The target is a site-specific integrase from *Blautia*, one of a family of enzymes that cut and rejoin DNA at particular sequences; the chain used here may be only one domain of it. The binder is a minibinder of 66 residues. No measured affinities support what follows: the structures and the binding outcomes alike are computed predictions.

Target sequence: MSRKKAKKILFFSKTLDFLEHYLPEQSLKSRNTIETYRDALTVFRRYVTDTMNLSLRTFGFEDCTHEFLLSYIELLHKNGNSETTCNNRLAAIRAYLWYAADCDISLQSAALTASRVPFLKAPKLTREVIPDDALKALLSAHRILR

Starting design: SKTRSFQLADNIRLTFVYDKEKRDTNVYLYVGDKRYALLTFGALIFEDEPDEALVEKVRRVIRENQ

Folding the sequences together gives this model.
């Protein structure tokens, strides 16, 4: 008896119900919010297939480890996404995993693992008044001299 | 270990200063000798990034908060 090892629950197997039933009907999220979650899951799927060269047919919830998510968020940030965008991407994955854990208690460890991945601290603007011409130069300078 | 600067125009300089204790990076804009505190990043990401990418991170934060 193989001990049911083949009953690997695929990571993206619950996304349709999450996006089309859970979020609009039980969590009462707006259409814009749902599309934000859909975009986040799409970007993560592309990371799994295109960046990590993994198959969606074998990528399970257990493959989404702490290190896997850290590497994903770090790559997003290095590729130019803001801290807020990176945090929104992580928050969507965490929300999906908690939904999955609510559906199937065997997935609770995956949800807990994701909840331990830290959010990036958001940058804080100061309250100092910057001269307009200096700010314009900062925003539009095409040359960087060292 | 801990400071990185970019001249953006003859009298305008952007400076990143890492604070080990707080684990954040303060960003200053100099207009001549006058220093303005611009923003603080909570991530320690500036050491490995290209100059243009760092300046663009600052620009993006400013644009997003206007």
């Amino acid at each position: 008896m193989s001990r049911k090892k083949a009953k690997k629950i695929l990571f993206f197997s619950k996304t349709l119900d999450f996006l089309e039933h859970y979020l609009p009907e039980q969590s009462l999220k707006s259409r814009n919010t749902i599309e934000t979650y859909r975009d986040a899951l799409t970007v993560f799927r592309r990371y799994v297939t295109d960046t990590m060269n993994l198959s969606l047919r074998t990528f399970g919830f257990e493959d989404c480890t702490h290190e896997f998510l850290l590497s994903y968020i770090e790559l997003l940030h290095k590729n130019g996404n803001s801290e807020t965008t990176c945090n929104n991407r992580l928050a969507a994955i965490r929300a999906y995993l908690w939904y999955a854990a609510d559906c199937d208690i065997s997935l609770q460890s995956a949800a807990l693992t994701a909840s331990r991945v830290p959010f990036l601290k958001a940058p804080k603007l100061t309250r100092e008044v910057i001269p307009d011409d200096a700010l314009k130069a900062l925003l539009s300078a095409h040359r960087i001299l060292r | 270990s801990k400071t990185r600067s970019f001249q953006l125009a003859d009298n305008i300089r952007l400076t990143f200063v890492y604070d080990k204790e707080k684990r954040d990076t303060n960003v200053y804009l100099y207009v001549g000798d006058k220093r303005y505190a611009l923003l603080t990043f909570g991530a320690l990401i500036f050491e490995d990034e290209p100059d243009e990418a760092l300046v663009e991170k600052v620009r993006r934060v400013i644009r997003e908060n206007q």

The site on the target combined a nonpolar helical surface with charged and polar surroundings. One helix, running from Asp133 to Ser140, offered Ala134, Ala137, Leu138 and Leu139. Beside it lay an extended loop, Pro118 to Pro131, which included Lys121, Lys124, Leu125, Thr126, Glu128 and Ile130. A second helical region supplied Glu74, His77, Lys78 and Glu83, and the segment from Ala141 to Arg146 closed the edge near Ile144.

The starting binder met this surface with four strands and a helix. Its Leu8, Ile12, Leu14 and Leu29 lay against the target's nonpolar helix, while strand 4, from Tyr36 to Phe41, ran along the target's loop and exchanged backbone hydrogen bonds with Thr126 and Lys124. The binder's helix added polar contacts, among them Arg59 with the backbone of Leu138 and Ala141.

The first variant carried two substitutions in strand 4, Y36L and A37Q. Tyr36 had rested against the target's Ile130 and Pro131, and Ala37 had made backbone hydrogen bonds to Thr126 and Glu128. For Y36L with A37Q, predicted binding to the target was higher, and the pair was carried forward into the working design. Leu36 now lay against Glu128, while Gln37 only grazed Thr126. The binder's Ile12 and Leu29 also gained nonpolar contacts with Ala137 and Leu138, which may have contributed, but the two substitutions could not be separated here.

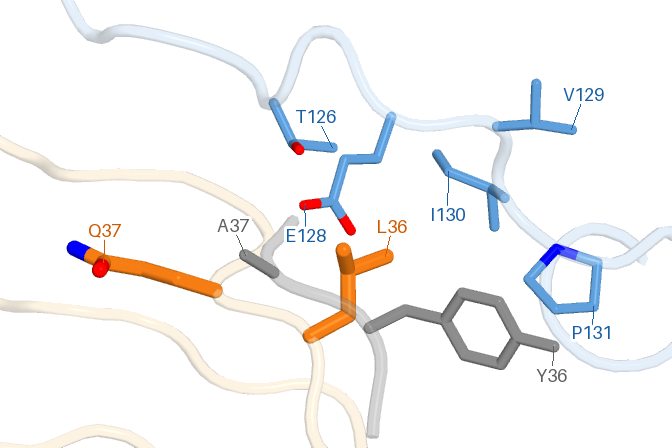
Y36L and A37Q, with the old side chains in gray, the new ones in orange and the target's Thr126, Glu128, Val129, Ile130 and Pro131 in blue. In every panel, a dashed line is a polar contact in that particular model; the discussion ignores those that don't recur across predictions.

The next variant was F6W, in strand 1, where Phe6 made light contact with the target's Ile144 and Leu145. Once F6W was introduced, the binder became a weaker binder by prediction, and the working design was kept. Trp6 did settle against Ile144, but the binder's Arg60 lost its salt bridge with Glu83 and its contact with Ser82. The larger aromatic ring may thus have cost more elsewhere than it gained locally.

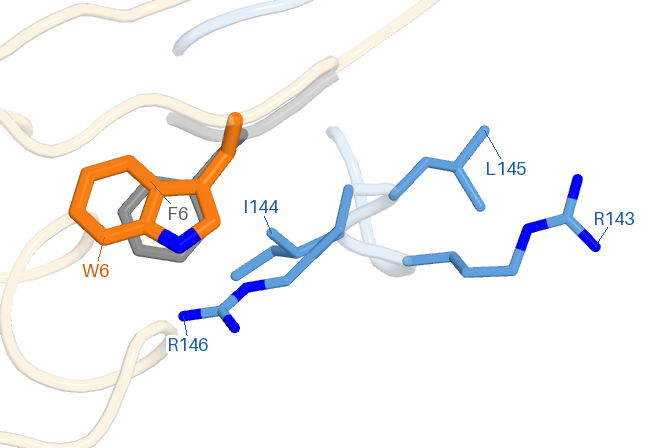
F6W beside the target's Arg143, Ile144, Leu145 and Arg146.

Q37A followed, replacing the glutamine that grazed Thr126 with the alanine of the starting design, this time beside Leu36. What Q37A produced, where the target was concerned, was much weaker predicted binding, so Gln37 stayed. The variant's placement on the target was itself uncertain, and no contact of Ala37 could be read from it. Loss of the polar side chain is a possible cause, though the structure could not confirm it.

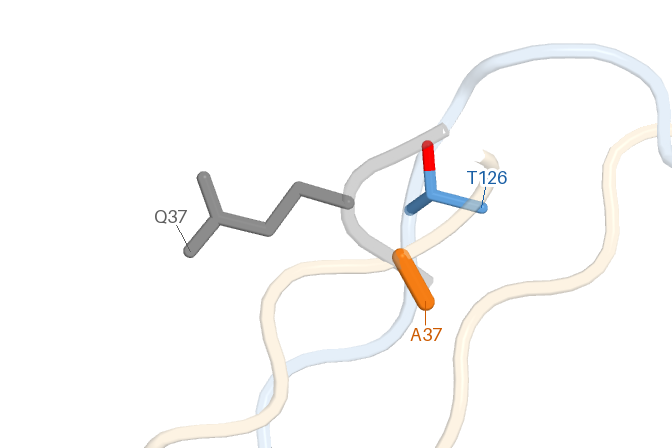
Q37A, with the variant laid onto the earlier design's pose, near the target's Thr126.

D24E lengthened an acidic side chain in strand 3, where Asp24 lay at the margin of contact with the target's Lys121. The predicted affinity class for D24E was severely compromised, and the substitution was not kept. The whole binder shifted: Glu24 now lay loosely near Gly80, Asn81, Ser82 and Thr85, and Thr40 lost its paired backbone hydrogen bonds with Lys124. Charge was unchanged, so the greater length of glutamate is the likelier source of trouble.

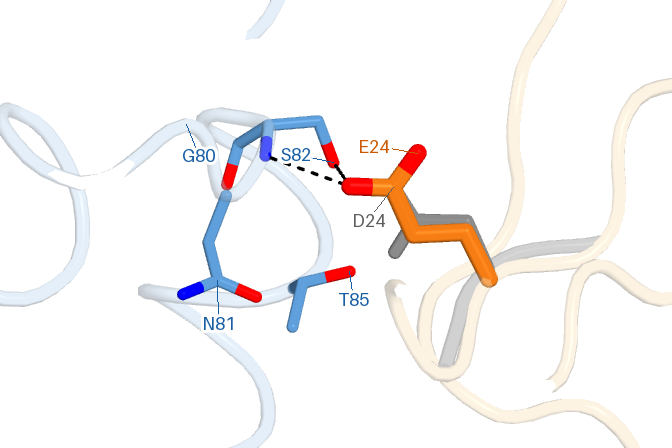
D24E, with the old binder laid onto the new pose, near the target's Gly80, Asn81, Ser82 and Thr85.

L44P changed a loop residue that had no steady contact with the target. The effect of L44P on predicted binding was positive, and proline joined the working design. Pro44 lay against the target's Glu74, and nearby Phe41 moved from Pro123 to His77. The likely gain was the new contact made by proline's compact side chain where leucine had made none.

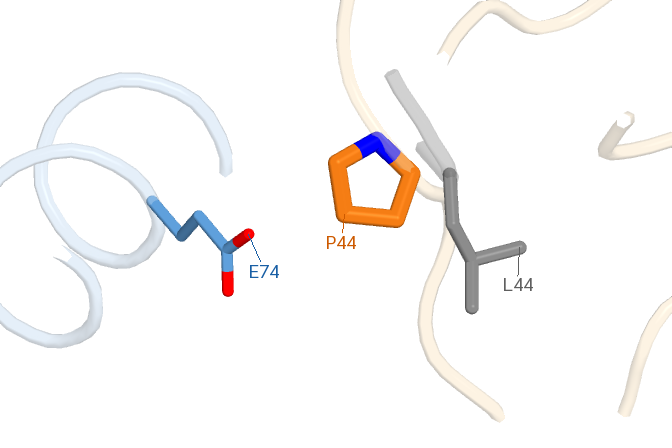
L44P beside the target's Glu74.

Q37A was then made on the working design as it now stood, with Pro44 in place; Gln37 still only grazed Thr126. The model suggested that Q37A hindered recognition of the target, and glutamine was retained. Ala37 formed a backbone hydrogen bond to Thr126, yet this did not offset the change. Again the loss of a polar side chain beside a polar threonine is a plausible, but unproven, reason.

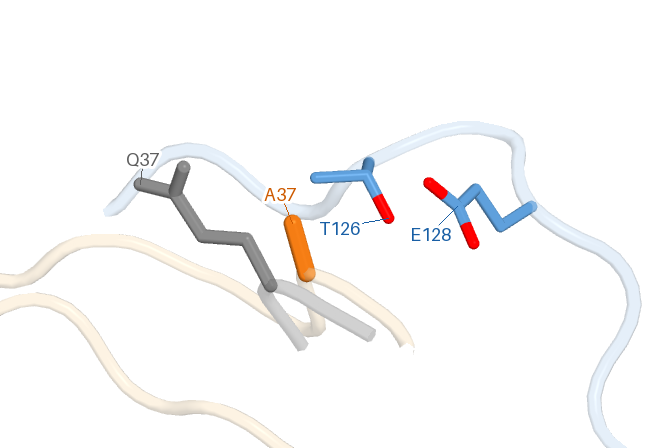
Q37A in the design carrying Pro44, with the target's Thr126 and Glu128.

K22Y altered a loop residue whose backbone was hydrogen-bonded to the target's Lys121. For K22Y, predicted binding to the target was higher, and tyrosine was carried forward. The backbone hydrogen bond survived, so the side chain is the more likely source of the gain: the substitution removed a positive charge close to the positively charged Lys121.

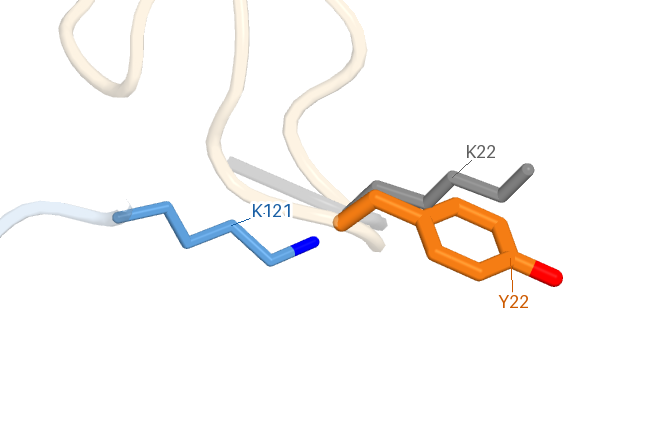
K22Y beside the target's Lys121.

With Tyr22 in the working design, Q37A was tested once more, Gln37 still touching Thr126 only lightly. Once Q37A was introduced, the binder became a weaker binder in the model's estimate, and glutamine remained. Ala37 kept only a slight contact with Thr126, and the binder's Lys57 lost a hydrogen bond to the backbone of Lys78. The direction was the same in all three backgrounds, which fits a modest role for the polar side chain, although the local contacts show little of it.

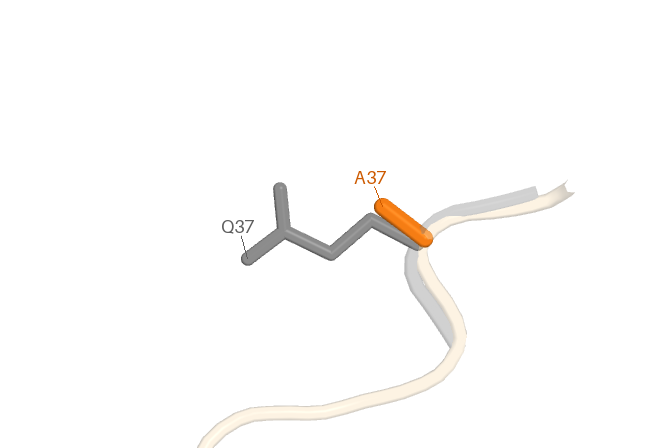
Q37A in the design carrying Tyr22, with no target residue close enough to be drawn.

The next variant combined L36Y with Q37A, restoring both starting residues of strand 4. Leu36 had lain against Glu128 and Gln37 had grazed Thr126. What the pair produced, where the target was concerned, was weaker predicted binding, and neither substitution was kept. Tyr36 returned to Ile130 and Pro131, and Ala37 regained its backbone hydrogen bonds to Thr126 and Glu128. The binder's Leu8 and Leu29, however, lost contacts with Ala137 and Ala134, so part of the nonpolar contact with the helix may have been given up.

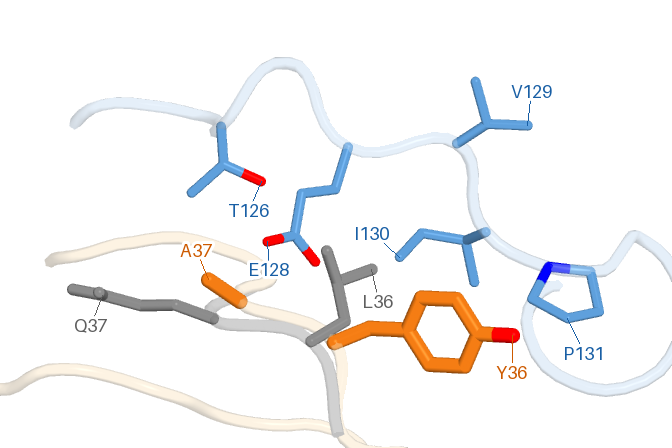
L36Y and Q37A with the target's Thr126, Glu128, Val129, Ile130 and Pro131.

L36Y was then made alone, with Gln37 left in place; Leu36 again started from its contact with Glu128. The predicted affinity class for L36Y was severely compromised, and leucine stayed. Tyr36 lay against Ile130 and Pro131, and Gln37 gained backbone hydrogen bonds to Thr126 and Glu128. Leu8 and Leu29 again lost their contacts with Ala137 and Ala134, a likely cost of the bulkier, more polar tyrosine, though the local contacts alone would not have foretold so large a drop.

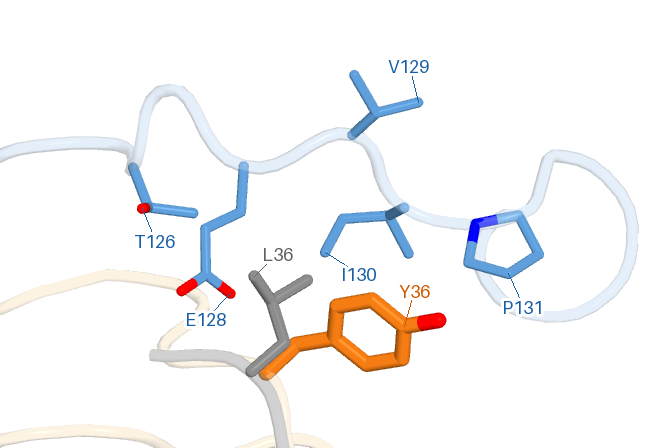
L36Y alone, with the target's Thr126, Glu128, Val129, Ile130 and Pro131.

D24E and L36Y were introduced together in the following variant. In the working design Asp24 now formed a salt bridge with the target's Lys121, and Leu36 touched Glu128. The effect of the pair on predicted binding was strongly negative, and both were set aside. Glu24 preserved the salt bridge, while Tyr36 reached Val129, Ile130 and Pro131. Tyr22 lost its backbone hydrogen bond to Lys121. Since L36Y alone had brought a similarly large loss, the share due to D24E could not be judged.

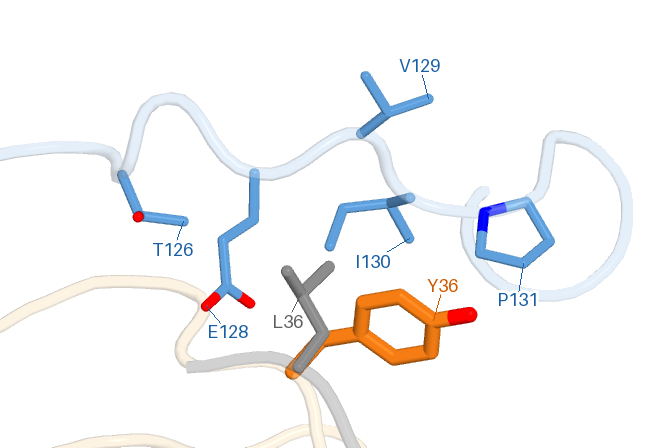
L36Y, from the variant that also carried D24E, with the target's Thr126, Glu128, Val129, Ile130 and Pro131.

L8Q placed a polar residue in strand 1, where Leu8 lay against the target's Ala137 and Leu138. The model suggested that L8Q hindered recognition of the target, and leucine was retained. The side chain of Gln8 formed a hydrogen bond to the backbone of Ala137 and still touched that residue, but its contact with Leu138 was gone. A polar side chain probably suited this nonpolar surface less well, even with a hydrogen bond in return.

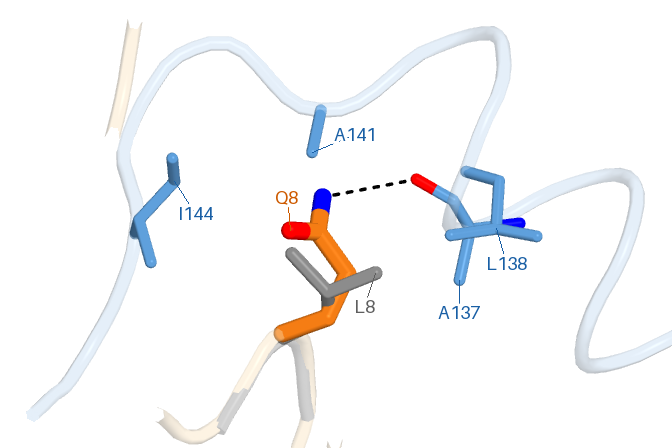
L8Q with the target's Ala137, Leu138, Ala141 and Ile144.

The next variant paired L38V in strand 4 with D51L in the binder's helix. Leu38 had shared paired backbone hydrogen bonds with Thr126 and lain against Ile130 and Leu138; Asp51 had rested against Ile144. For L38V with D51L, predicted binding to the target was much lower, and the working design was unchanged. Val38 kept its backbone bonds and its contact with Ile130 but lost Leu138, while Leu51 met Ile144 only weakly. The smaller valine may have left the nonpolar surface less well covered, but the two effects could not be separated.

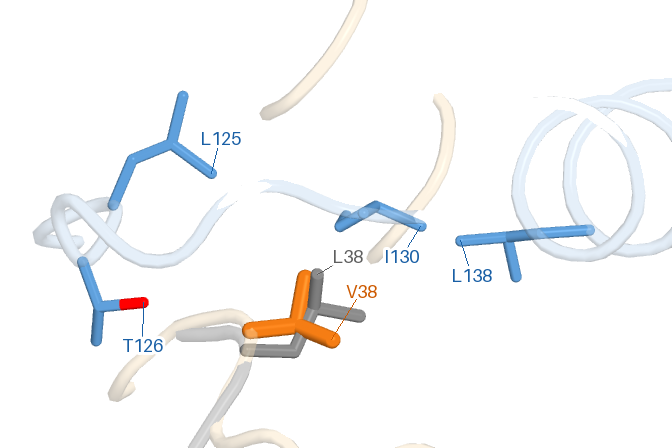
L38V, from the variant that also carried D51L, with the target's Leu125, Thr126, Ile130 and Leu138.

L36R and T40I came together in strand 4. Leu36 had touched Glu128, and Thr40 had exchanged backbone hydrogen bonds with Lys124. Once the pair was introduced, the binder became a much weaker binder by prediction, and neither was kept. The side chain of Arg36 formed a hydrogen bond to the backbone of Val129 and lay against Ile130 and Pro131; Ile40 kept the backbone pairing. As with Tyr36, a larger side chain at position 36 coincided with lost contacts from Leu8 and Leu29 to the target's helix, although T40I may have shared in the result.

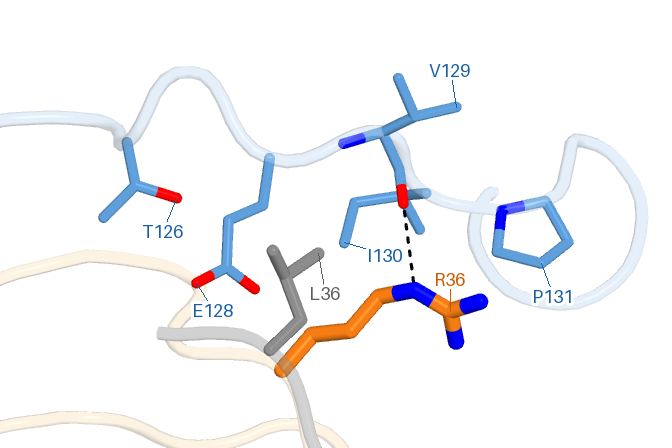
L36R, from the variant that also carried T40I, with the target's Thr126, Glu128, Val129, Ile130 and Pro131.

L39I exchanged one nonpolar residue for another in strand 4, where Leu39 lay against the target's Leu125. What L39I produced, where the target was concerned, was weaker predicted binding, and leucine was kept. Ile39 still met Leu125, so the direct contact does not explain the loss. Tyr22 did lose its backbone hydrogen bond to Lys121, and Arg23 its contact with Pro118; the altered side-chain shape may have disturbed these neighbors.

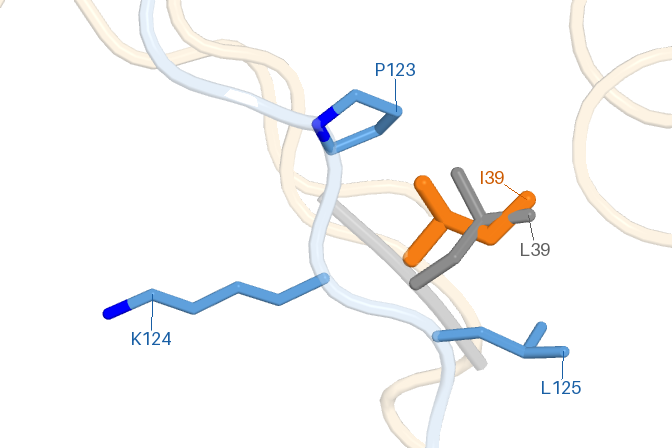
L39I with the target's Pro123, Lys124 and Leu125.

T40K in strand 4 was combined with E64L in the helix. Thr40 had paired through its backbone with Lys124, and Glu64 had sat near the target's Glu83, a residue of like charge. The predicted affinity class for the pair was compromised, and both original residues stayed. Lys40 kept the backbone pairing, and Leu64 made no steady contact. A second positive charge near Lys124 may have outweighed any relief at Glu83, but the pair does not show which substitution was responsible.

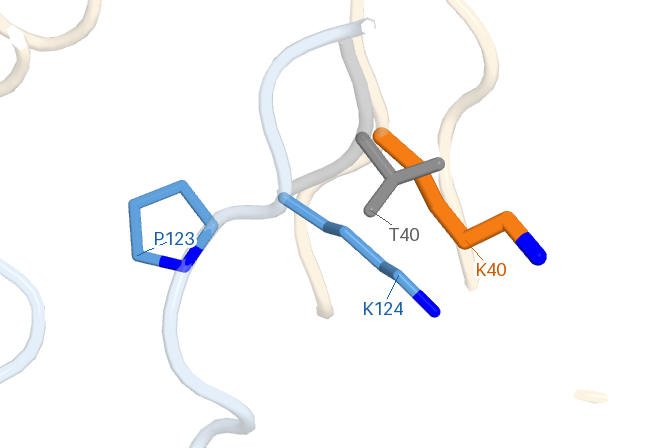
T40K, from the variant that also carried E64L, with the target's Pro123 and Lys124.

A9L enlarged a strand 1 residue that had only brushed the target's Leu145. The effect of A9L on predicted binding was neutral, and the working design was not changed. Leu9 came to lie against Ala137, but Leu8 gave up its own contact there. One nonpolar contact seems simply to have replaced another.

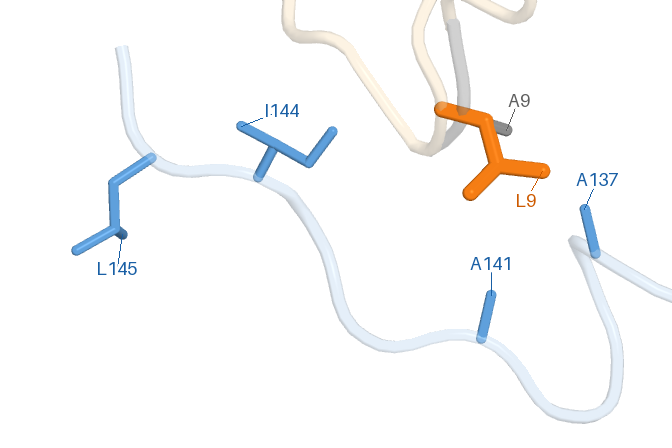
A9L with the target's Ala137, Ala141, Ile144 and Leu145.

The best design overall was therefore the one carrying Y36L, A37Q, L44P and K22Y, and its predicted binding was far stronger than that of the starting design.

Best design: SKTRSFQLADNIRLTFVYDKEYRDTNVYLYVGDKRLQLLTFGAPIFEDEPDEALVEKVRRVIRENQ

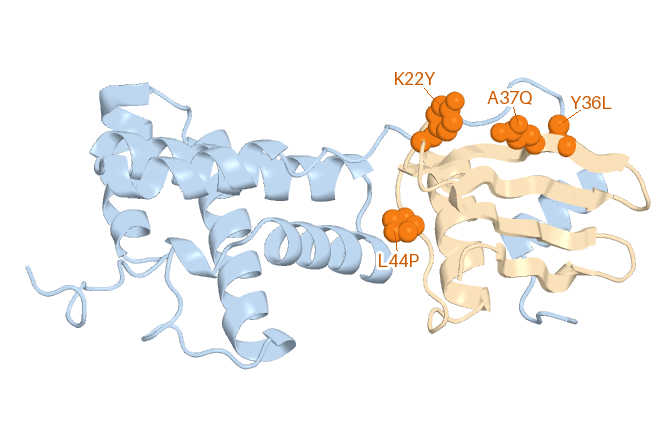
The whole complex, with the target in pale blue, the binder in pale orange and the side chains that differ from the starting design as orange spheres.

Taken together, the predictions favored a binder that covers the target's nonpolar helix with nonpolar side chains and follows its loop with a well-paired strand. Leu8, Ile12, Leu14 and Leu29 supplied the first element, against Ala134, Ala137 and Leu138; of these only Leu8 was tested, and glutamine there was disfavored. Leu38, Leu39 and Thr40 supplied the second, through backbone hydrogen bonds to Thr126 and Lys124 and nonpolar contacts with Leu125, Ile130 and Leu138. Leucine was preferred to isoleucine at position 39, and probably to valine at 38, where the evidence is clouded by D51L.

Position 36 favored leucine over tyrosine, and apparently over arginine, even though both larger residues reached Ile130 and Pro131. Position 37 favored glutamine over alanine in every background tried. At the edges, charge appeared to matter: an acidic residue at position 24 can pair with Lys121, with aspartate the safer choice, while tyrosine was preferred to lysine at position 22. Proline suited position 44, and phenylalanine was preferred to tryptophan at position 6. In the binder's helix, Lys57 and Arg59 hydrogen-bonded to the target's backbone and Arg60 paired with Glu83; these were never varied, so their value is inferred from contacts alone.

The predictions advise against polar replacements facing the nonpolar helix, bulk at position 36, and probably added positive charge near Lys121 and Lys124. Glu64, close to the like-charged Glu83, remains an open question, since it was changed only alongside T40K. New local contacts were also a poor guide by themselves: several variants gained them and were still predicted to bind less well.